# Side-chain replacements in a nanobody against a DUF4440 protein

The starting design was a 121-residue nanobody (VHH) modeled against a DUF4440 domain-containing protein from the PVC group.

Target sequence: MNSTSNDGEKMEKQMWEDIKAKNWEVVESKIAEGFQSVHQDGARDRASEISLIKNLNVGRVEFNDFKSTMSGDNVVVTYMISVQETIDLEQLPTKPTPRLSVWKKGARDWQWICHANLNPIP

Starting nanobody: QVQLVESGGGMVQPGGSLRLSCAASGFILDFFSSSWVRRAPGKGPEWVSTIFRGDGRTSYADSVKGRFTISRDNAKNTLYLQMNSLKPEDTALYYCARLLSYSSKIKATHWGQGTQVTVSS

A model of the two together, with the target as the first chain:
């Protein structure tokens, strides 16, 4: 495969599918040891992000405005996502949120090394 | 299995002190924000205090500021509420709650069964 920009969109979408399917072994294997995320309530490391993810039930997902760029072994993706999510059967708001992720090529597989979940654009 | 178990309630005279505990199991307490909420007889729930995940910032209802202190012992996976200068209006069933913050929302995901605090002479 000669283009890693297209692979970035595919990898990010696949990650959301794996989370929705609750395929935790695959999800965890794709999250790098040095992973960091930032959400509206602050930063998380790998372990606390996995704990967040496991508490969500992800339903319908709609992606918009994917952009991917490559810098060395890193693919940077940005996008908008509308996602139906519940916590203990309570529905969360579905307003689109801007996201940024970075995937780094490892020895065998690509690894999610950071994720940003930003406030919806007014 | 996520569980929260409160303890440390009891009967105390006005001006007295109590320390409530909330033992958490099945999850790492520090990965979540935590709150104390109380319910007085015949009333709905009243938020008392929150300790936020990460840096441990705290917030209090005006009715308890300066008298109550929320804290967390991550090694024991236990949340505390130190209650000083207790008043009869502090009489309530006290619950701890695990909170999840995500997408600009905070939701209680789990509650304990509560511990009774009674302040009377």
């Amino acid at each position: 495969m000669n283009s890693t920009s297209n692979d970035g969109e595919k990898m990010e979408k696949q990650m959301w599918e794996d989370i929705k399917a609750k395929n935790w072994e695959v999800v965890e294997s794709k999250i790098a040891e040095g992973f960091q995320s930032v959400h509206q309530d602050g930063a998380r490391d790998r372990a606390s992000e996995i704990s967040l993810i496991k508490n969500l039930n992800v339903g319908r997902v709609e992606f918009n405005d994917f952009k991917s760029t490559m810098s060395g072994d890193n693919v940077v993706v940005t996008y908008m996502i509308s996602v139906q999510e519940t916590i203990d059967l309570e529905q969360l708001p579905t307003k689109p949120t801007p996201r940024l992720s970075v995937w780094k090529k490892g020895a065998r597989d690509w690894q999610w090394i950071c994720h940003a979940n930003l406030n919806p654009i007014p | 299995q996520v569980q929260l178990v409160e303890s440390g309630g009891g009967m105390v005279q006005p001006g007295g002190s109590l320390r409530l505990s909330c033992a958490a199991s099945g999850f790492i307490l520090d990965f979540f924000s935590s709150s104390w909420v109380r319910r007085a007889p015949g009333k709905g729930p009243e938020w008392v205090s929150t300790i936020f995940r990460g840096d441990g910032r705290t917030s209090y209802a005006d009715s308890v500021k300066g008298r109550f202190t929320i804290s967390r012992d991550n090694a024991k996976n236990t949340l505390y509420l130190q209650m000083n200068s207790l008043k009869p209006e502090d009489t309530a069933l006290y619950y701890c709650a695990r909170l999840l913050s995500y997408s600009s929302k905070i939701k209680a995901t789990h509650w304990g069964q509560g511990t009774q605090v009674t302040v009377s002479s």

Numbering runs sequentially along each chain. The binder's CDR1 laid F31 and F32 against a target helix carrying A47, S48 and N55. CDR2 met the target stretch from D41 to R44, while CDR3 spread across the helix, neighboring strands and the loop containing I87 and E90.

All structures and effects described here came from computer prediction, not measurement. Each candidate carried one replacement in the current lead, the best design up to that point, and only improvements were carried forward.

## 1. L100V

The binder's L100, in CDR3, rested against target L52 and I87. Introducing L100V lowered the predicted affinity, and leucine stayed.

The candidate could not be placed reliably on the target. Valine is shorter and branches closer to the backbone, so it probably could not span these two hydrophobic residues.

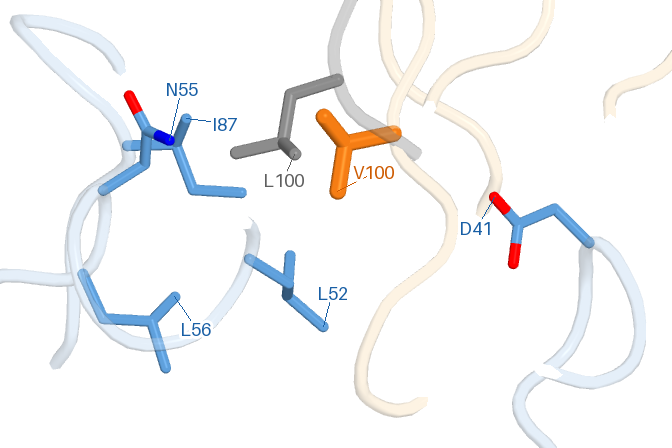
L100V near target L52, N55 and I87, with the old side chain in gray, the new one in orange and target residues in blue. Dashes in these pictures mark polar contacts in a single prediction; some don't hold up in repeat predictions, and the text doesn't count them.

## 2. F31M

In CDR1, F31 covered A47 and S48 on the target helix. With F31M, predicted binding went down, and the replacement was dropped.

The new binding geometry was uncertain. A flat, rigid ring may cover such small helical side chains better than flexible methionine does.

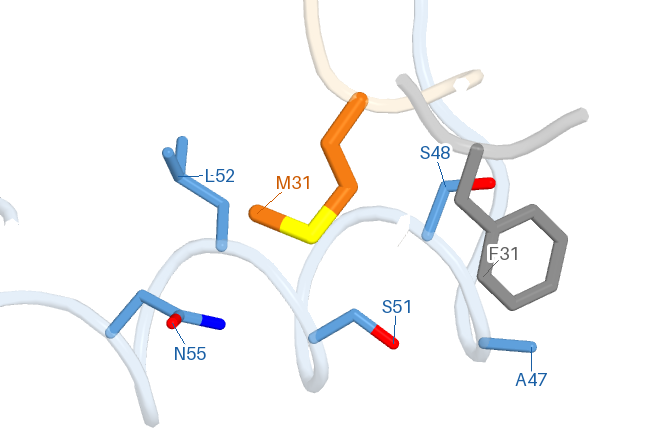
F31M beside target A47, S48 and S51.

## 3. Y102W

Y102 in CDR3 contacted target H39, L52, L56 and E85, and hydrogen-bonded to E85. Against the current lead, Y102W was predicted to bind more weakly, so tyrosine remained.

No dependable pose emerged. The larger indole may have been difficult to accommodate between the target's helix and strands.

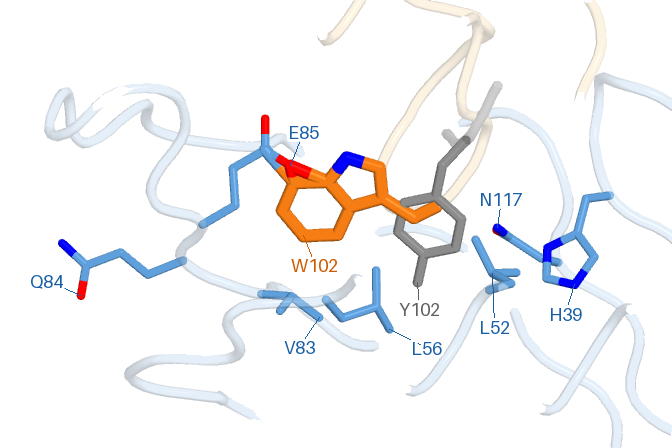
Y102W among target H39, L52, L56 and E85.

## 4. T109E

T109 in CDR3 only grazed target I87 and D88. Modeling suggested that T109E loosened binding, and it was set aside.

The glutamate's contacts could not be established. A plausible cause was repulsion from a target loop that already carried the acidic D88 and E90.

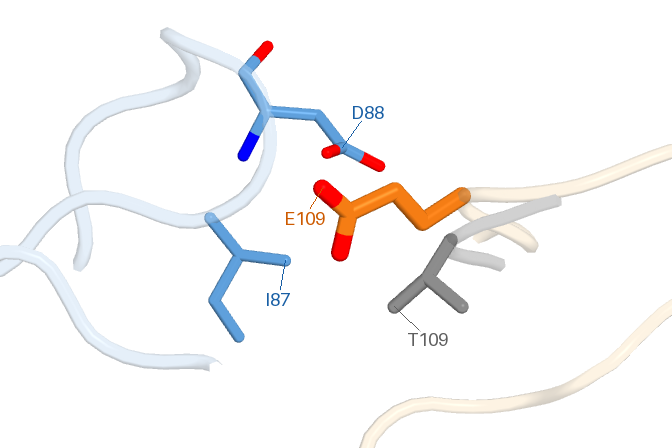
T109E laid onto the earlier design's pose, beside target I87 and D88.

## 5. F32Q

The CDR1 residue F32 lay against target N55. Introducing F32Q reduced the computed affinity, leaving the starting design as the current lead.

The prediction gave no trustworthy arrangement. Glutamine can hydrogen-bond to asparagine, but the broad surface of an aromatic ring apparently suited this helix better.

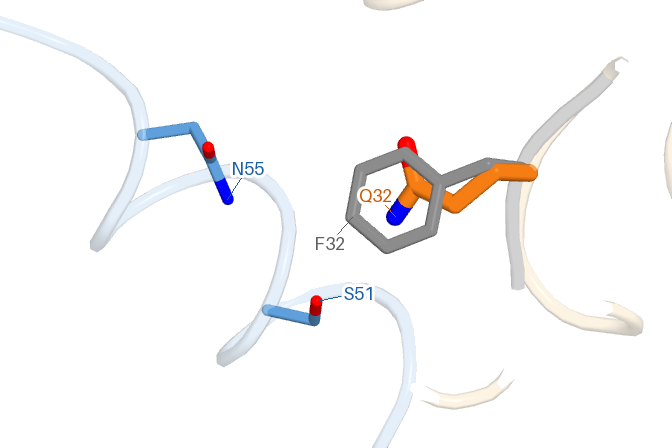
F32Q superimposed on the earlier design's pose, near target S51 and N55.

## 6. S104G

S104 in CDR3 made a hydrogen bond to target N119. With S104G, predicted binding went up, and this candidate became the current lead.

Glycine gave up that bond and merely brushed target Q40, so the contacts did not explain the gain. Its greater backbone freedom may have let CDR3 settle with less strain.

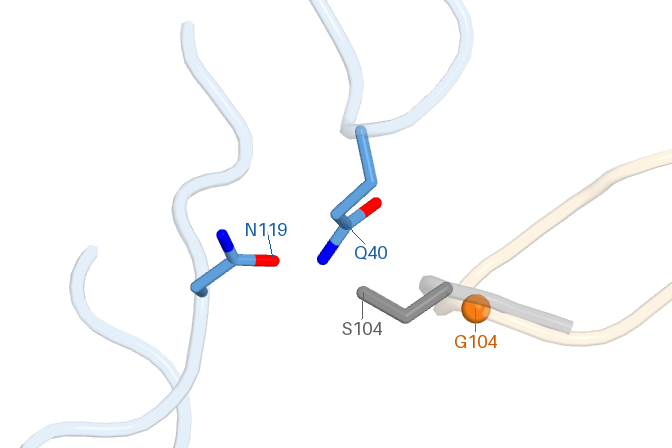
S104G with target Q40 and N119.

## 7. R98N

R98, at the base of CDR3, hydrogen-bonded to target N55. Compared with the current lead, R98N was far weaker in predicted binding and was discarded.

This complex had no well-defined pose. Asparagine also donates hydrogen bonds, but it probably lacked the length to reach the helix.

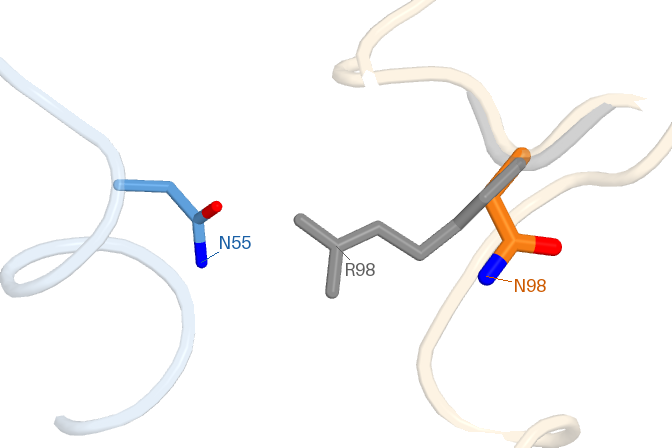
R98N placed on the earlier design's pose, with target N55.

## 8. R53V

R53 in CDR2 formed a salt bridge with target D41 and hydrogen bonds to the backbone of D41 and A43, but it also pressed against the target's positively charged R44. The modeled complex suggested that R53V tightened binding, and it joined S104G in the current lead.

Valine nestled against target D41, G42 and R44, and the pose shifted. Binder F31 gained a backbone hydrogen bond to target R44, binder F32 reached target L52, and binder S33 bonded to target D41. Meanwhile, binder S101 lost a backbone bond to target R44, and binder Y102 left target H39 and L52. Relief of charge repulsion, together with the new fit, probably outweighed the lost salt bridge.

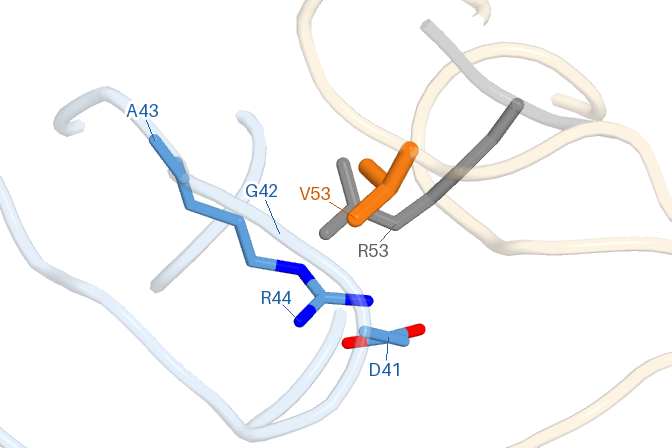
R53V alongside target D41, G42, A43 and R44.

## 9. S33R

S33 in CDR1 now touched target D41 and hydrogen-bonded to it. Introducing S33R sharply lowered the predicted affinity, so serine was kept.

No reliable placement was found. Although arginine complements aspartate in charge, it was probably too bulky for the space that serine occupied.

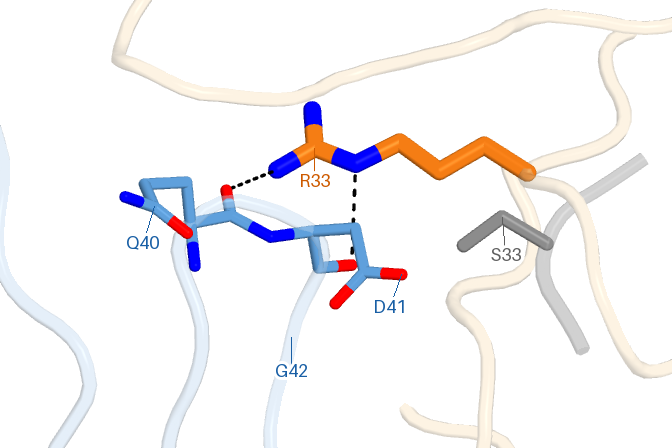
S33R near target Q40, D41 and G42.

## 10. Y102I

In the current lead, CDR3's Y102 lay against target W16, L56, V83 and E85. With Y102I, predicted binding stayed about the same, and the replacement was not adopted.

Isoleucine kept only the E85 contact. Binder S103 picked up target T94, while binder S101 lost its packing against target D41. The aromatic ring apparently contributed less than its many neighbors implied.

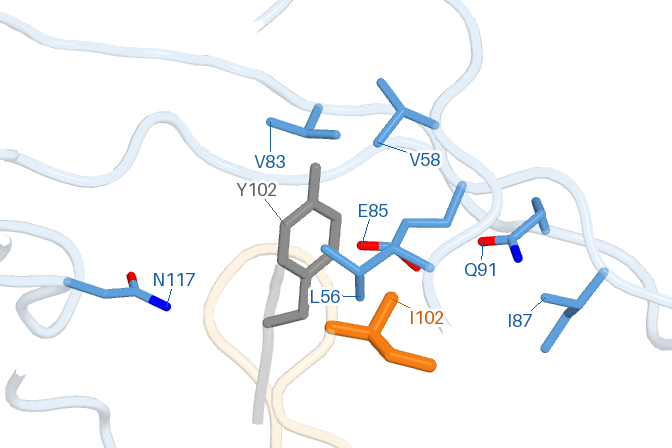
Y102I among target L56, V83, E85 and I87.

## 11. S101D

S101 in CDR3 sat against target D41 and shared a hydrogen bond with it. Relative to the current lead, S101D was predicted to be a much weaker binder and was rejected.

Its position on the target was unresolved. The likely problem was that a hydrogen-bond donor had become a negative charge directly beside another carboxylate.

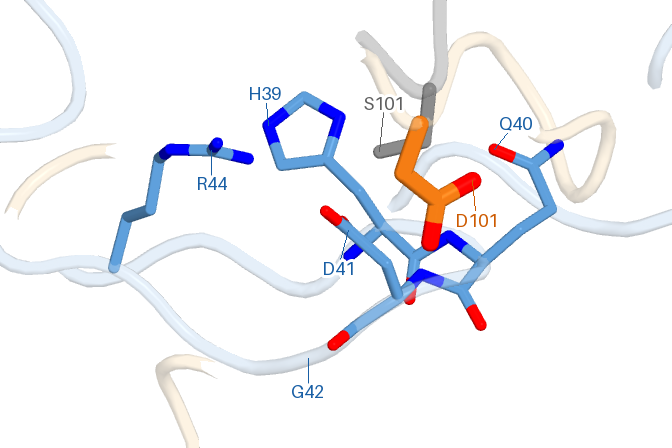
S101D overlaid on the earlier design's pose, near target H39, D41 and R44.

## 12. Y102A

This replacement removed the CDR3 ring that contacted target W16, L56, V83 and E85. The modeled complex suggested that Y102A left binding essentially unchanged, and the current lead kept tyrosine.

Alanine scarcely reached target L56 and E85, while binder S103 gained a hydrogen bond to the backbone of target V83. Position 102 thus seemed to tolerate less bulk more readily than extra bulk, although tryptophan had been tried in an earlier design.

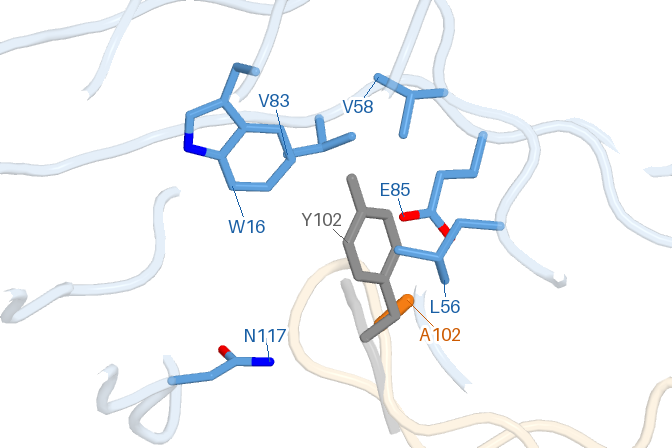
Y102A with target W16, L56, V83 and E85.

## 13. F32P

By this stage, F32 in CDR1 covered target S51, L52 and N55. Introducing F32P greatly reduced the expected affinity, and phenylalanine stayed.

The model could not settle on a pose. As with glutamine, losing the ring probably cost packing against the helix, and proline may also have distorted the CDR1 backbone.

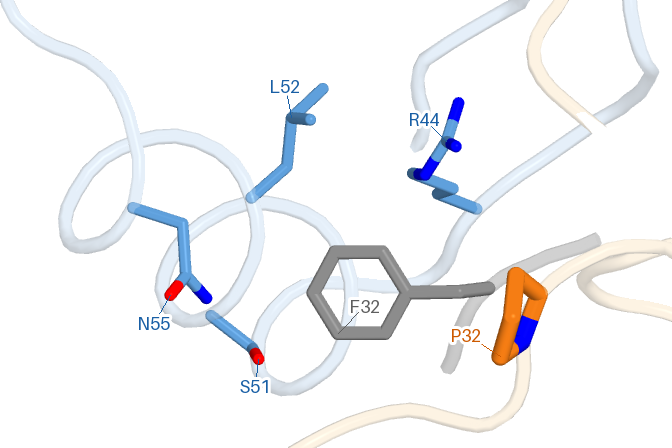
F32P beside target S51, L52 and N55.

## 14. S103R

S103 in CDR3 made only glancing contact with target V83, E85, P93, K95 and T97. With S103R, computed binding went down, and the current lead stood.

Arginine formed a salt bridge with target E85, leaned on P93 and made a backbone hydrogen bond to D41. However, the pose shifted: binder F31 left target A47 and S48 for Q36, A43 and R44, and lost its backbone bond to R44. The new salt bridge apparently did not repay the displacement of CDR1.

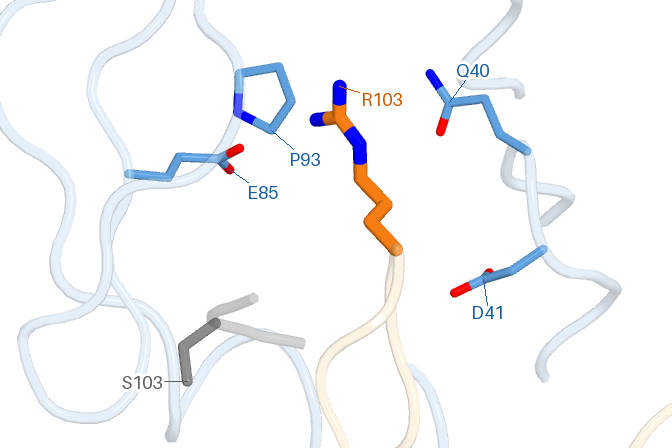
S103R with the old binder laid onto the new pose, near target D41, E85 and P93.

## 15. K105G

K105 in CDR3 lightly touched target P93. Against the current lead, K105G was far stronger in predicted binding, and it was carried forward with R53V and S104G.

Glycine itself only skimmed target Q40, but its neighbors rearranged. Binder S101 traded packing against target D41 for H39 and L52, binder S103 gained a backbone hydrogen bond to target E85, and binder Y102 withdrew from target L56 and V83. Two consecutive glycines probably allowed a turn that seated the rest of CDR3 better.

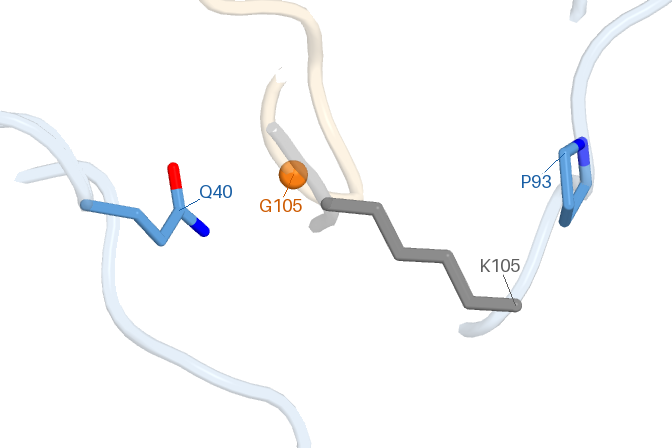
K105G with target Q40 and P93.

## 16. R98N

In the rearranged CDR3, R98 still hydrogen-bonded to target N55. The modeled complex suggested that R98N greatly loosened binding here too, so arginine was retained.

Asparagine made no consistent contact with the target. The same result in two backgrounds supported the inference that this position needed arginine's reach.

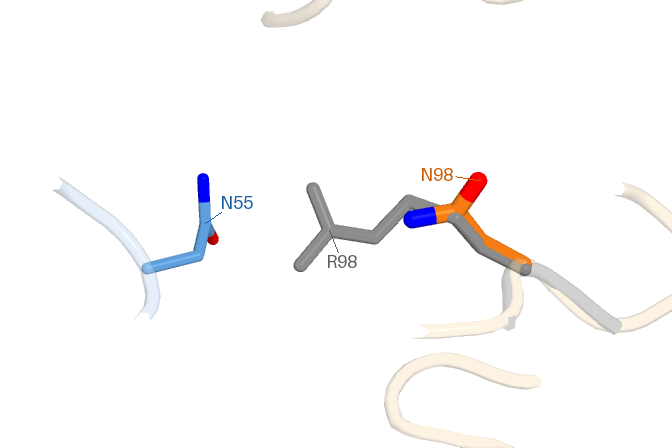
R98N with target N55.

## 17. F52K

F52 in CDR2 rested on target D41. Introducing F52K lowered the predicted affinity, and the replacement was not kept.

Lysine hardly met D41, and binder S101 lost a hydrogen bond to target R44. The ring probably supported the polar contacts around this target loop in a way that a mobile, charged chain could not.

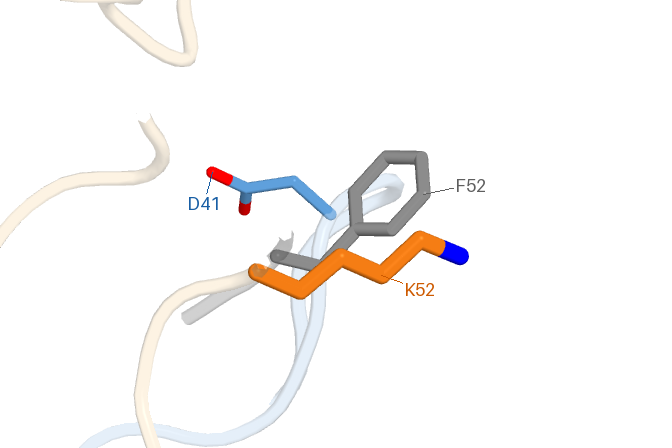
F52K next to target D41.

## The final design and what the target favored

The best design overall combined R53V, S104G and K105G. It was predicted to bind far better than the start, with a confidently modeled interface.

Final nanobody: QVQLVESGGGMVQPGGSLRLSCAASGFILDFFSSSWVRRAPGKGPEWVSTIFVGDGRTSYADSVKGRFTISRDNAKNTLYLQMNSLKPEDTALYYCARLLSYSGGIKATHWGQGTQVTVSS

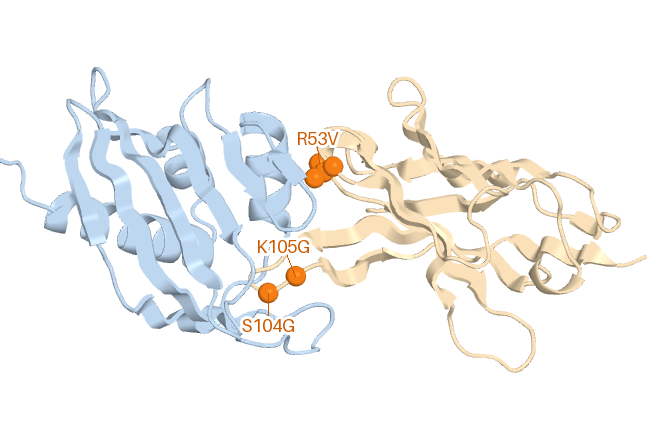
The final complex, with the target in pale blue, the binder in pale orange and the side chains changed by R53V, S104G and K105G as orange spheres.

Along the target helix, the predictions favored aromatic rings at binder positions 31 and 32, a long hydrogen-bond donor at 98 to reach target N55, and leucine at 100 to bridge the helix and target I87. Around target D41 and R44, they favored small hydroxyl groups at binder positions 33 and 101, with nonpolar side chains at 52 and 53.

Within CDR3, the predictions preferred glycine at 104 and 105, and serine over arginine at 103, where the final design hydrogen-bonded to target E85, T97 and R99. Binder position 102 accepted smaller residues when they were tried. Binder I106 contacted target Q40 and D41, and binder K107 paired with target E90, but neither was varied.

The predictions argued against shortening binder R98 or L100, removing the CDR1 rings at 31 and 32, enlarging 102, or placing an acid at 109 near target D88. They also disfavored charge around target D41: at binder positions 33, 52, 53 and 101, the neutral side chain was predicted to bind better than the charged one, even where a salt bridge looked inviting.